Designing a minibinder against Sjogrens syndrome scleroderma autoantigen 1

A methionine in a loop of the target lay where both helices of the starting binder could reach it, between a helix rich in nonpolar side chains and a group of short strands. The target was Sjogrens syndrome scleroderma autoantigen 1 from the TACK group, and the binder was a 67-residue minibinder. All structures and outcomes here are computed predictions, untested by experiment.

Target sequence: MRIFVSREKDEAIRMKRMVDLLRSGATMLADVCPICNSPLFKLKSGEIFCPGCEKRVIFVKEGEDITKITQIQAISELTSTASQKIMELTNMAKFESDLDRLYEIGRCVLTWLEIFERVRKMQA

Starting binder: QLFARERNGQKVIMSEEIIERNQRIFARLLRILRSEGMSEDELRRIQRSFRKEAREDRREIRRLRRQ

In silico complex, binder last:
């Protein structure tokens, strides 16, 4: 197995992704990815994307704590999860007639509502 | 997700060498798009957007050099 099959093939794949980005209306930036040095692209959504890593890139100012940025992302994920769980539990409650199971579902809803409200306050 | 650092309001990974390399890559991308049939009007729009970004980056680098 050739781990380094060809830099030409990897470059061709990256070039294809960049062509597709330009066709989609993205703007090529002068900034490069700090990991792979690929040119970065600003998508129509305003997001910055690296075609080499195939990942979104977030710019932070010097002195900003990367841990703080990671915490914000984790809180955002938790907000989405809490919303999904509340919806799932609500649907379970709709079709549940056993009172013991209804009580358990209700306790779970209260737990996820508390989580949701706390993370919403962190995002305010 | 990836993070890039910006220091003192300046992008750390910018340099004239990087800007010139990116211009060469952009020229190759335009050749590919033209060969695939993209209209000259659309190519001009893409070029204008890139040139605007490149001018801002060079202006920023000149400011860094004066410090």
């Amino acid at each position: 197995m050739r781990i380094f099959v060809s830099r030409e093939k990897d470059e061709a794949i990256r070039m294809k992704r960049m062509v597709d980005l330009l066709r989609s209306g993205a703007t090529m930036l002068a900034d490069v990815c700090p990991i792979c040095n690929s040119p970065l692209f600003k998508l129509k959504s305003g997001e910055i994307f690296c075609p080499g890593c195939e990942k979104r890139v977030i710019f932070v100012k010097e002195g900003e704590d990367i841990t703080k940025i990671t915490q914000i992302q984790a809180i955002s994920e938790l907000t989405s999860t809490a919303s999904q769980k509340i919806m799932e539990l609500t649907n379970m409650a709709k079709f549940e007639s056993d009172l013991d199971r209804l009580y358990e579902i209700g306790r779970c809803v209260l737990t996820w509502l508390e989580i949701f409200e706390r993370v919403r306050k962190m995002q305010a | 997700q990836l993070f890039a650092r910006e220091r003192n309001g300046q992008k750390v990974i910018m340099s004239e060498e990087i800007i010139e390399r990116n211009q060469r890559i952009f020229a190759r991308l335009l050749r590919i798009l033209r060969s695939e049939g993209m209209s000259e009007d659309e190519l001009r729009r893409i070029q204008r957007s890139f040139r605007k970004e490149a001018r801002e980056d060079r202006r920023e680098i000149r400011r860094l050099r004066r410090q």

The first step made N22L and L29F in the binder's first helix. Asn22 had touched target Met28 and Pro39 and hydrogen-bonded to the backbone of Ala30, while binder Leu29 sat among target Met15, Met18, Val19 and Leu22. Computed against the starting design, the pair was strongly negative for binding. No reliable complex emerged, perhaps because leucine cannot supply that hydrogen bond, or because the ring crowded the target helix.

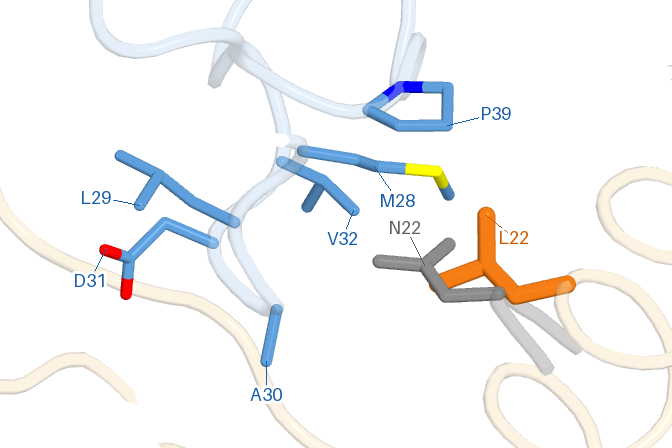
N22L laid onto the earlier pose near target Met28, Ala30 and Pro39, with the old side chain gray, the new one orange and target residues blue. Here and below, any dashes link polar atoms that lie close in one sampled model; the discussion ignores those that don't recur across predictions.

Step two made L2V and F3W. Binder Leu2 had touched target Ile35, Cys53, Lys55 and Val57 and paired with the backbone of Arg56 and Ile58; binder Phe3 lay on target Ile58 and Ile69. With these mutations, the binder was predicted to hold the target about as firmly, and they were not kept. Both new residues only grazed the target, suggesting that the original contacts contributed little.

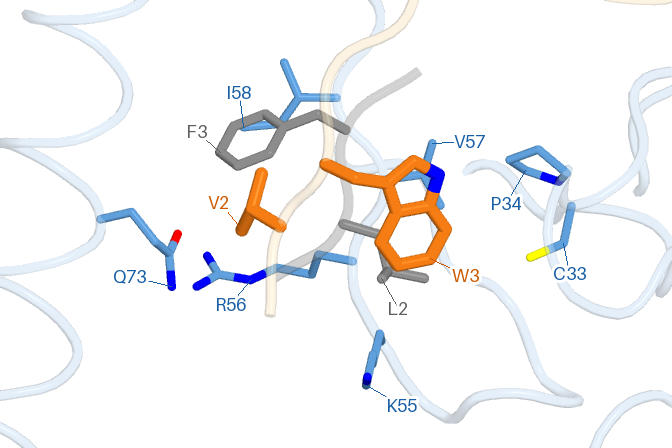
L2V and F3W near target Pro34, Arg56 and Ile58.

Step three combined L29F, at the leucine facing the target helix, with F50M in the second helix, where Phe50 had rested on target Met28. This binder was a far weaker predicted hit than the running best. It could not be placed with confidence. L29F, shared with step one, was the natural suspect, although it was not isolated.

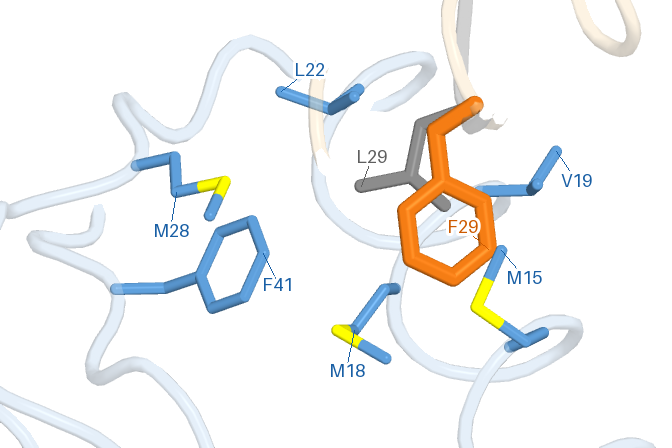
L29F laid onto the earlier pose among target Met15, Met18, Val19 and Leu22.

Step four made M38F in the loop between the binder's helices, where Met38 had leaned on target Arg23. The mutation was judged likely to be neutral for binding and was left behind. The ring also lay on Arg23, though binder Leu33 lost contact with target Val19 and Arg23. Apparently either side chain could cover the arginine's nonpolar stem.

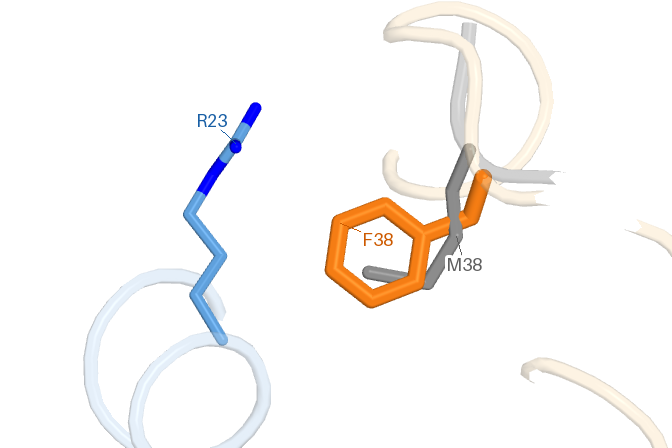
M38F beside target Arg23.

Step five made F50P, replacing the ring that lay on target Met28. Were the binder to take on this mutation, the expected result would be a loss of binding. Proline scarcely reached Met28, and binder contacts with target Ala30, Val32 and Pro39 loosened. Lacking a backbone amide hydrogen, proline may have disturbed the helix as well as covering less surface.

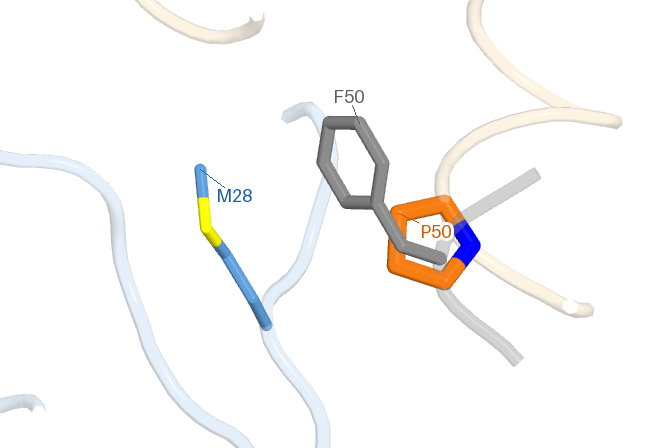
F50P beside target Met28.

Step six made K11L in the binder's second strand, where Lys11 had formed a salt bridge with target Asp31. With K11L in place, the binder outperformed the running best in predicted binding, and the mutation was carried forward. Leu11 settled against target Phe59 and Ile69, and the pose shifted so that binder Arg7 reached target Leu29 and Asp31. The gain may have come from this rearrangement, which covered nonpolar surface while still giving Asp31 a charged partner.

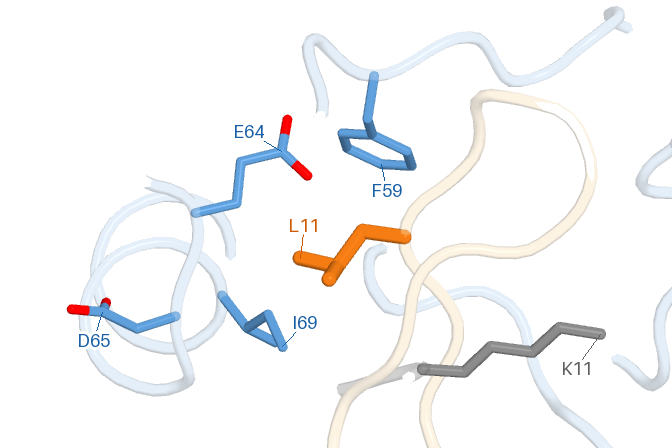
K11L near target Phe59 and Ile69, with the old binder laid onto the new pose.

Step seven made I19M and L33I in the first helix. Ile19 had only brushed target Ala30, whereas Leu33 lay against target Val19, Leu22 and Arg23. Compared with the new running best, the computed effect on binding was strongly negative. No dependable pose remained to explain it. Isoleucine branches nearer the backbone than leucine and may have fitted poorly at position 33, but I19M could also have contributed.

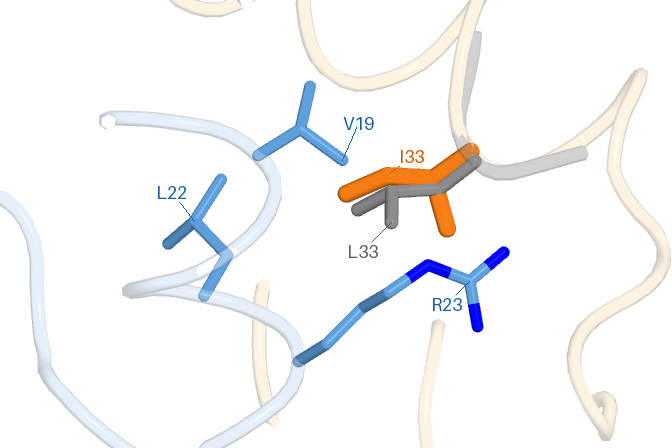
L33I near target Val19, Leu22 and Arg23.

Step eight paired I18Q, where Ile18 had covered target Val32, with L33A, at the same leucine against the target helix. With these mutations, the modelled binder held the target far less firmly. The pose moved, Gln18 hardly met target Val32, and Ala33 lost target Leu22 and only skimmed Val19 and Arg23. Both mutations plausibly cost hydrophobic contact, one through polarity and the other through size.

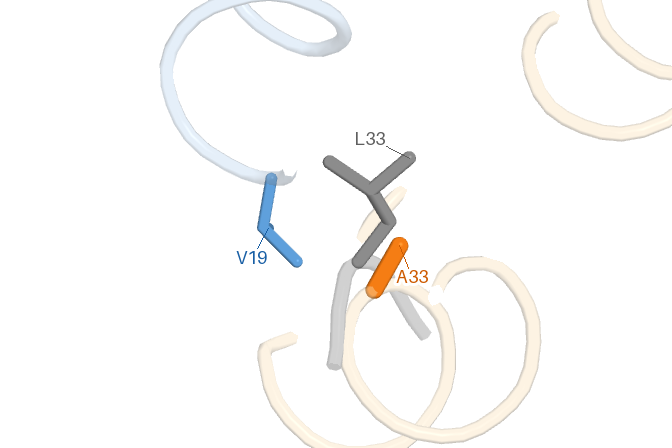
L33A near target Val19, with the old binder laid onto the new pose.

Step nine made I13L and L29R. Binder Ile13 had paired with the backbone of target Val32 and touched Val32, Pro34 and Ile69; binder Leu29 still sat on the target helix. The variant was a far weaker predicted hit than the running best. It had no trustworthy pose, possibly because burying arginine's charge among nonpolar side chains is costly.

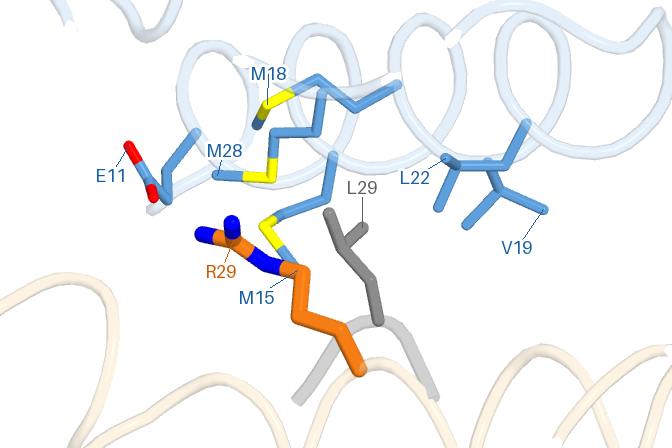
L29R laid onto the earlier pose near target Met15, Met18, Val19 and Leu22.

Step ten made L11R and M38F, where Leu11 had touched target Phe59 and Ile69, and Met38 target Arg23. Relative to the running best, the pair was predicted to be neutral for binding, and it was not adopted. The pose shifted and Arg11 formed a salt bridge with target Asp31. Position 11 thus seemed not to require a nonpolar residue, and the contacts did not explain why arginine, alongside M38F, fared better than lysine had.

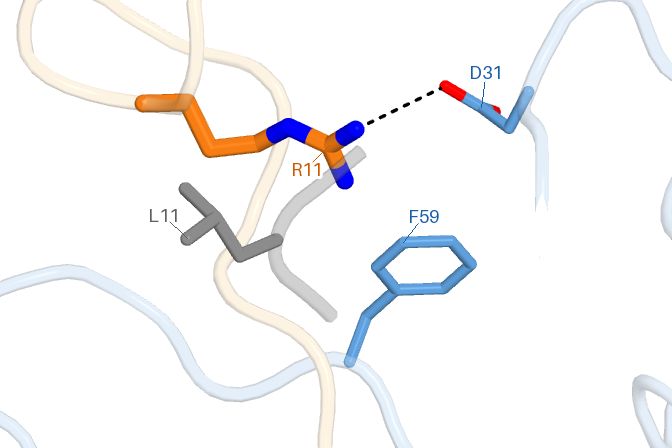
L11R near target Asp31 and Phe59, with the old binder laid onto the new pose.

Step eleven made L29F and M38W, replacing the leucine amid target Met15, Met18, Val19 and Leu22 and the methionine on target Arg23. Were the binder to take on both, the predicted result would be a large loss of binding. Again no reliable complex formed. Tryptophan might have been too large, but the recurring pattern suggested that position 29 had no room for a ring.

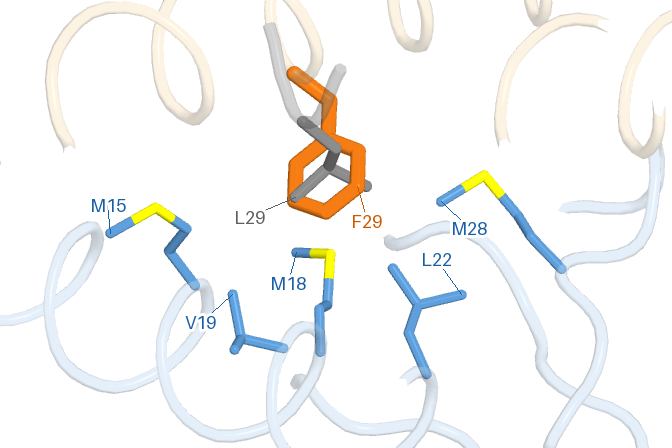
L29F among target Met15, Met18, Val19 and Leu22.

Step twelve made E6Q and G9W. Binder Glu6 had touched target Lys61, and Gly9, in the turn between the binder's strands, had hydrogen-bonded to the backbone of target Phe59. With both in place, the binder underperformed the running best in modelled binding. In a shifted pose, Gln6 kept target Lys61 and bonded to the backbone of Val60, but Trp9 found no lasting partner. The turn may have needed glycine's flexibility.

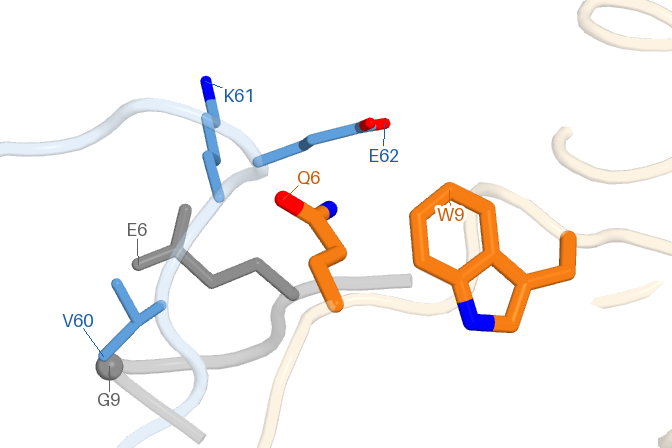
E6Q and G9W near target Val60, Lys61 and Glu62, with the old binder laid onto the new pose.

Step thirteen made R5L and F50M. Binder Arg5 had formed a salt bridge with target Asp31, and Phe50 now spanned target Met28, Leu29 and Ala30. Computed against the running best, the pair was negative for binding. The pose changed, taking Leu5 to target Pro34, Val57 and Phe59, while Met50 reached only target Met28. The new packing apparently did not repay the lost salt bridge, the narrower loop coverage, or both.

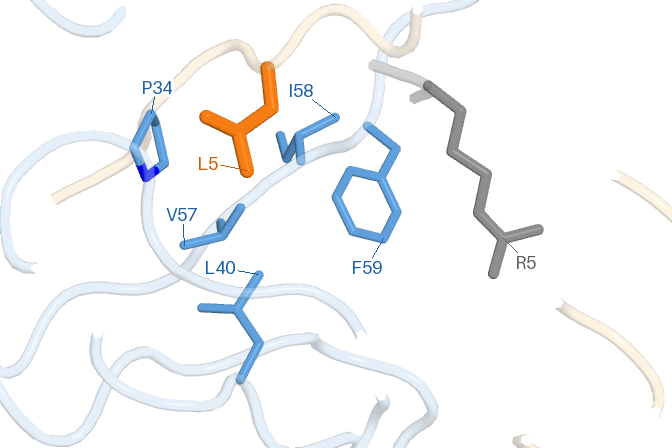
R5L near target Pro34, Val57 and Phe59, with the old binder laid onto the new pose.

Step fourteen made Q10L and I13L in the second strand. Gln10 had lain on target Ile48, Val57 and Phe59, and Ile13 on target Val32, Pro34 and Ile69. With these mutations, the binder was predicted to hold the target more firmly, and both were kept. Leu10 touched target Val57, while Leu13 retained target Pro34 and the backbone bond to Val32. Leucine may have suited the nonpolar strands better than glutamine, but no added contact explained the gain, and neither mutation was tested alone.

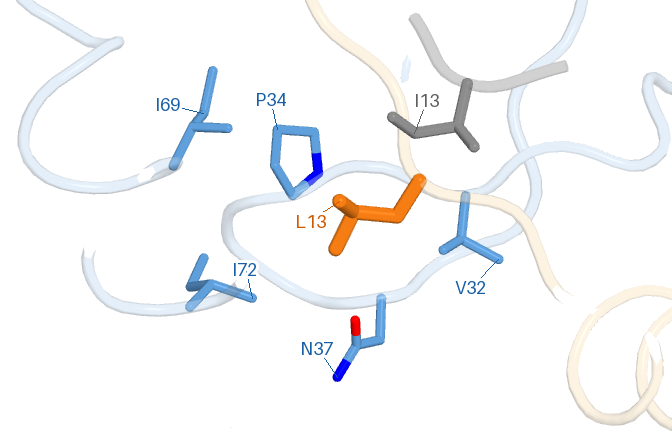
I13L near target Val32, Pro34 and Ile69.

Step fifteen made L13I, reverting the residue on target Pro34, and L29S, at the leucine on the target helix. This binder was a far weaker computed hit than the running best. Its placement was uncertain. Because Ile13 had been compatible with earlier complexes, the likelier cause was the small, polar serine leaving the hydrophobic patch unfilled.

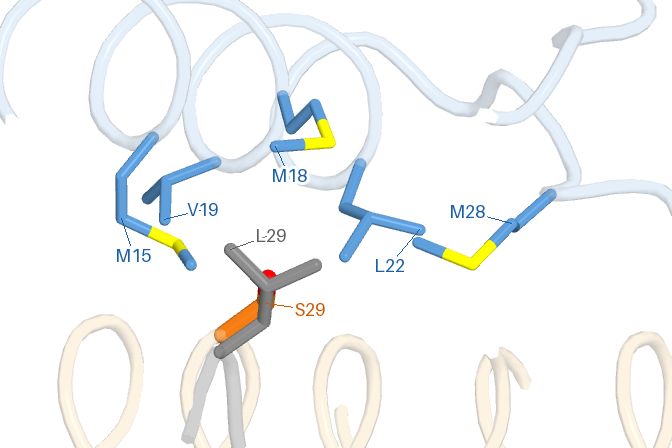
L29S among target Met15, Met18, Val19 and Leu22.

Step sixteen made V12T and M14F in the second strand. Val12 had touched target Asp31 and Leu40, and Met14 had only grazed Asp31. The pair was predicted to be beneficial for binding and joined the running best. Thr12 kept valine's contacts and added a hydrogen bond to target Asp31, and Phe14 lay against the same aspartate. Threonine offers a hydroxyl in roughly valine's shape, and phenylalanine a broad face, so either could have helped.

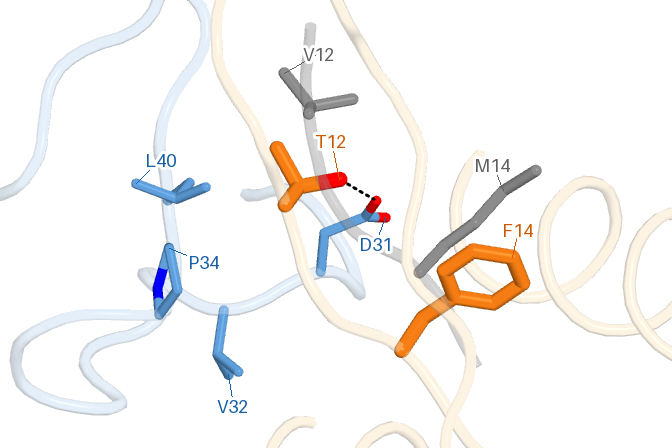
V12T and M14F near target Asp31 and Leu40.

Step seventeen made F3Y and L10V. Binder Phe3 by now had no persistent contact, while Leu10 touched target Leu40, Ile48 and Val57. Were the binder to take on both, essentially no change in binding would be expected, and neither was kept. Tyr3 also stayed free, and Val10 lost target Leu40 but held Ile48 and Val57, which apparently sufficed.

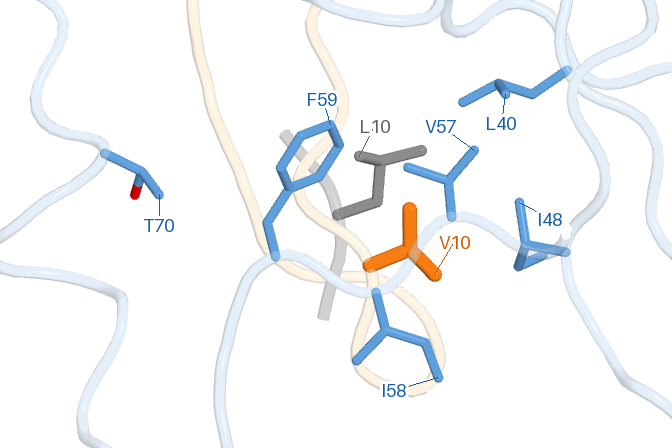
L10V near target Leu40, Ile48 and Val57.

Step eighteen made L10V alone, shortening that same leucine on target Leu40, Ile48 and Val57. With it in place, the binder matched the running best in predicted binding, and Leu10 stayed. Valine again reached target Ile48 and Val57, supporting the inference that contact with Leu40 was dispensable here.

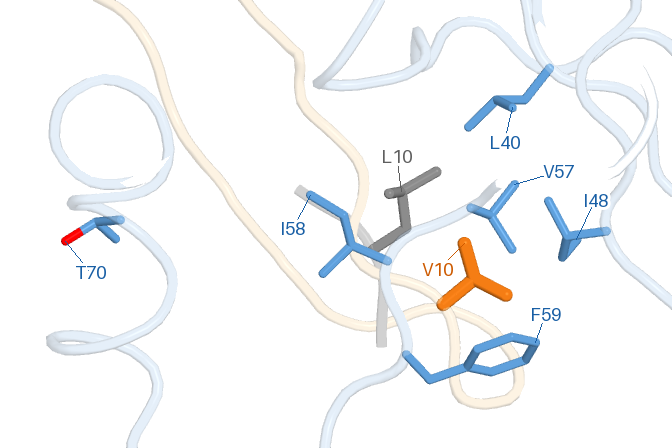
L10V beside target Leu40, Ile48, Val57 and Phe59.

The best design overall came from step sixteen. It carried Q10L, K11L, V12T, I13L and M14F, all in the second strand, and was predicted to bind far better than the start.

Final binder: QLFARERNGLLTLFSEEIIERNQRIFARLLRILRSEGMSEDELRRIQRSFRKEAREDRREIRRLRRQ

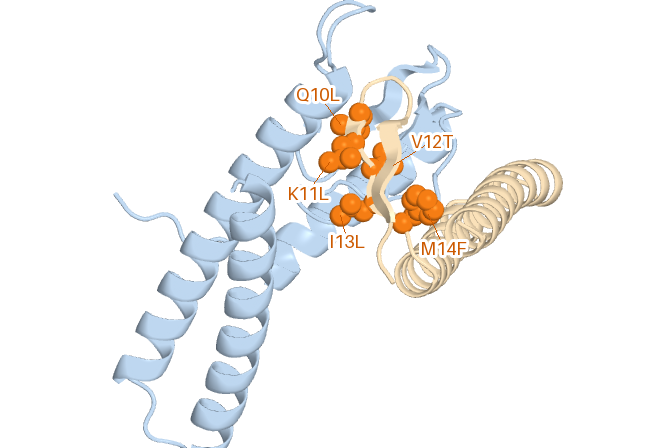
The final complex, with the target pale blue, the binder pale orange and the side chains that differ from the start as orange spheres.

Against the target helix, the predictions favored leucines at binder positions 29 and 33. Every variant that put an aromatic, charged or small polar residue at 29, or isoleucine or alanine at 33, fared far worse, although each carried a second mutation. Around target Met28 and its loop, they favored keeping binder Ile18, the hydrogen-bonding Asn22 and the broad ring of Phe50, and avoiding proline at 50.

Along the binder's strands, the favored design surrounded target Asp31 with Arg5, Arg7, Thr12 and Phe14, laid Leu11 and Leu13 on target Pro34, and kept glycine in the turn. Binder position 10 accepted leucine or valine against target Ile48 and Val57, and positions 2, 3 and 38 tolerated some change. Overall, the predictions favored preserving the nonpolar fit of the helices while giving the strands aliphatic packing and polar partners for target Asp31.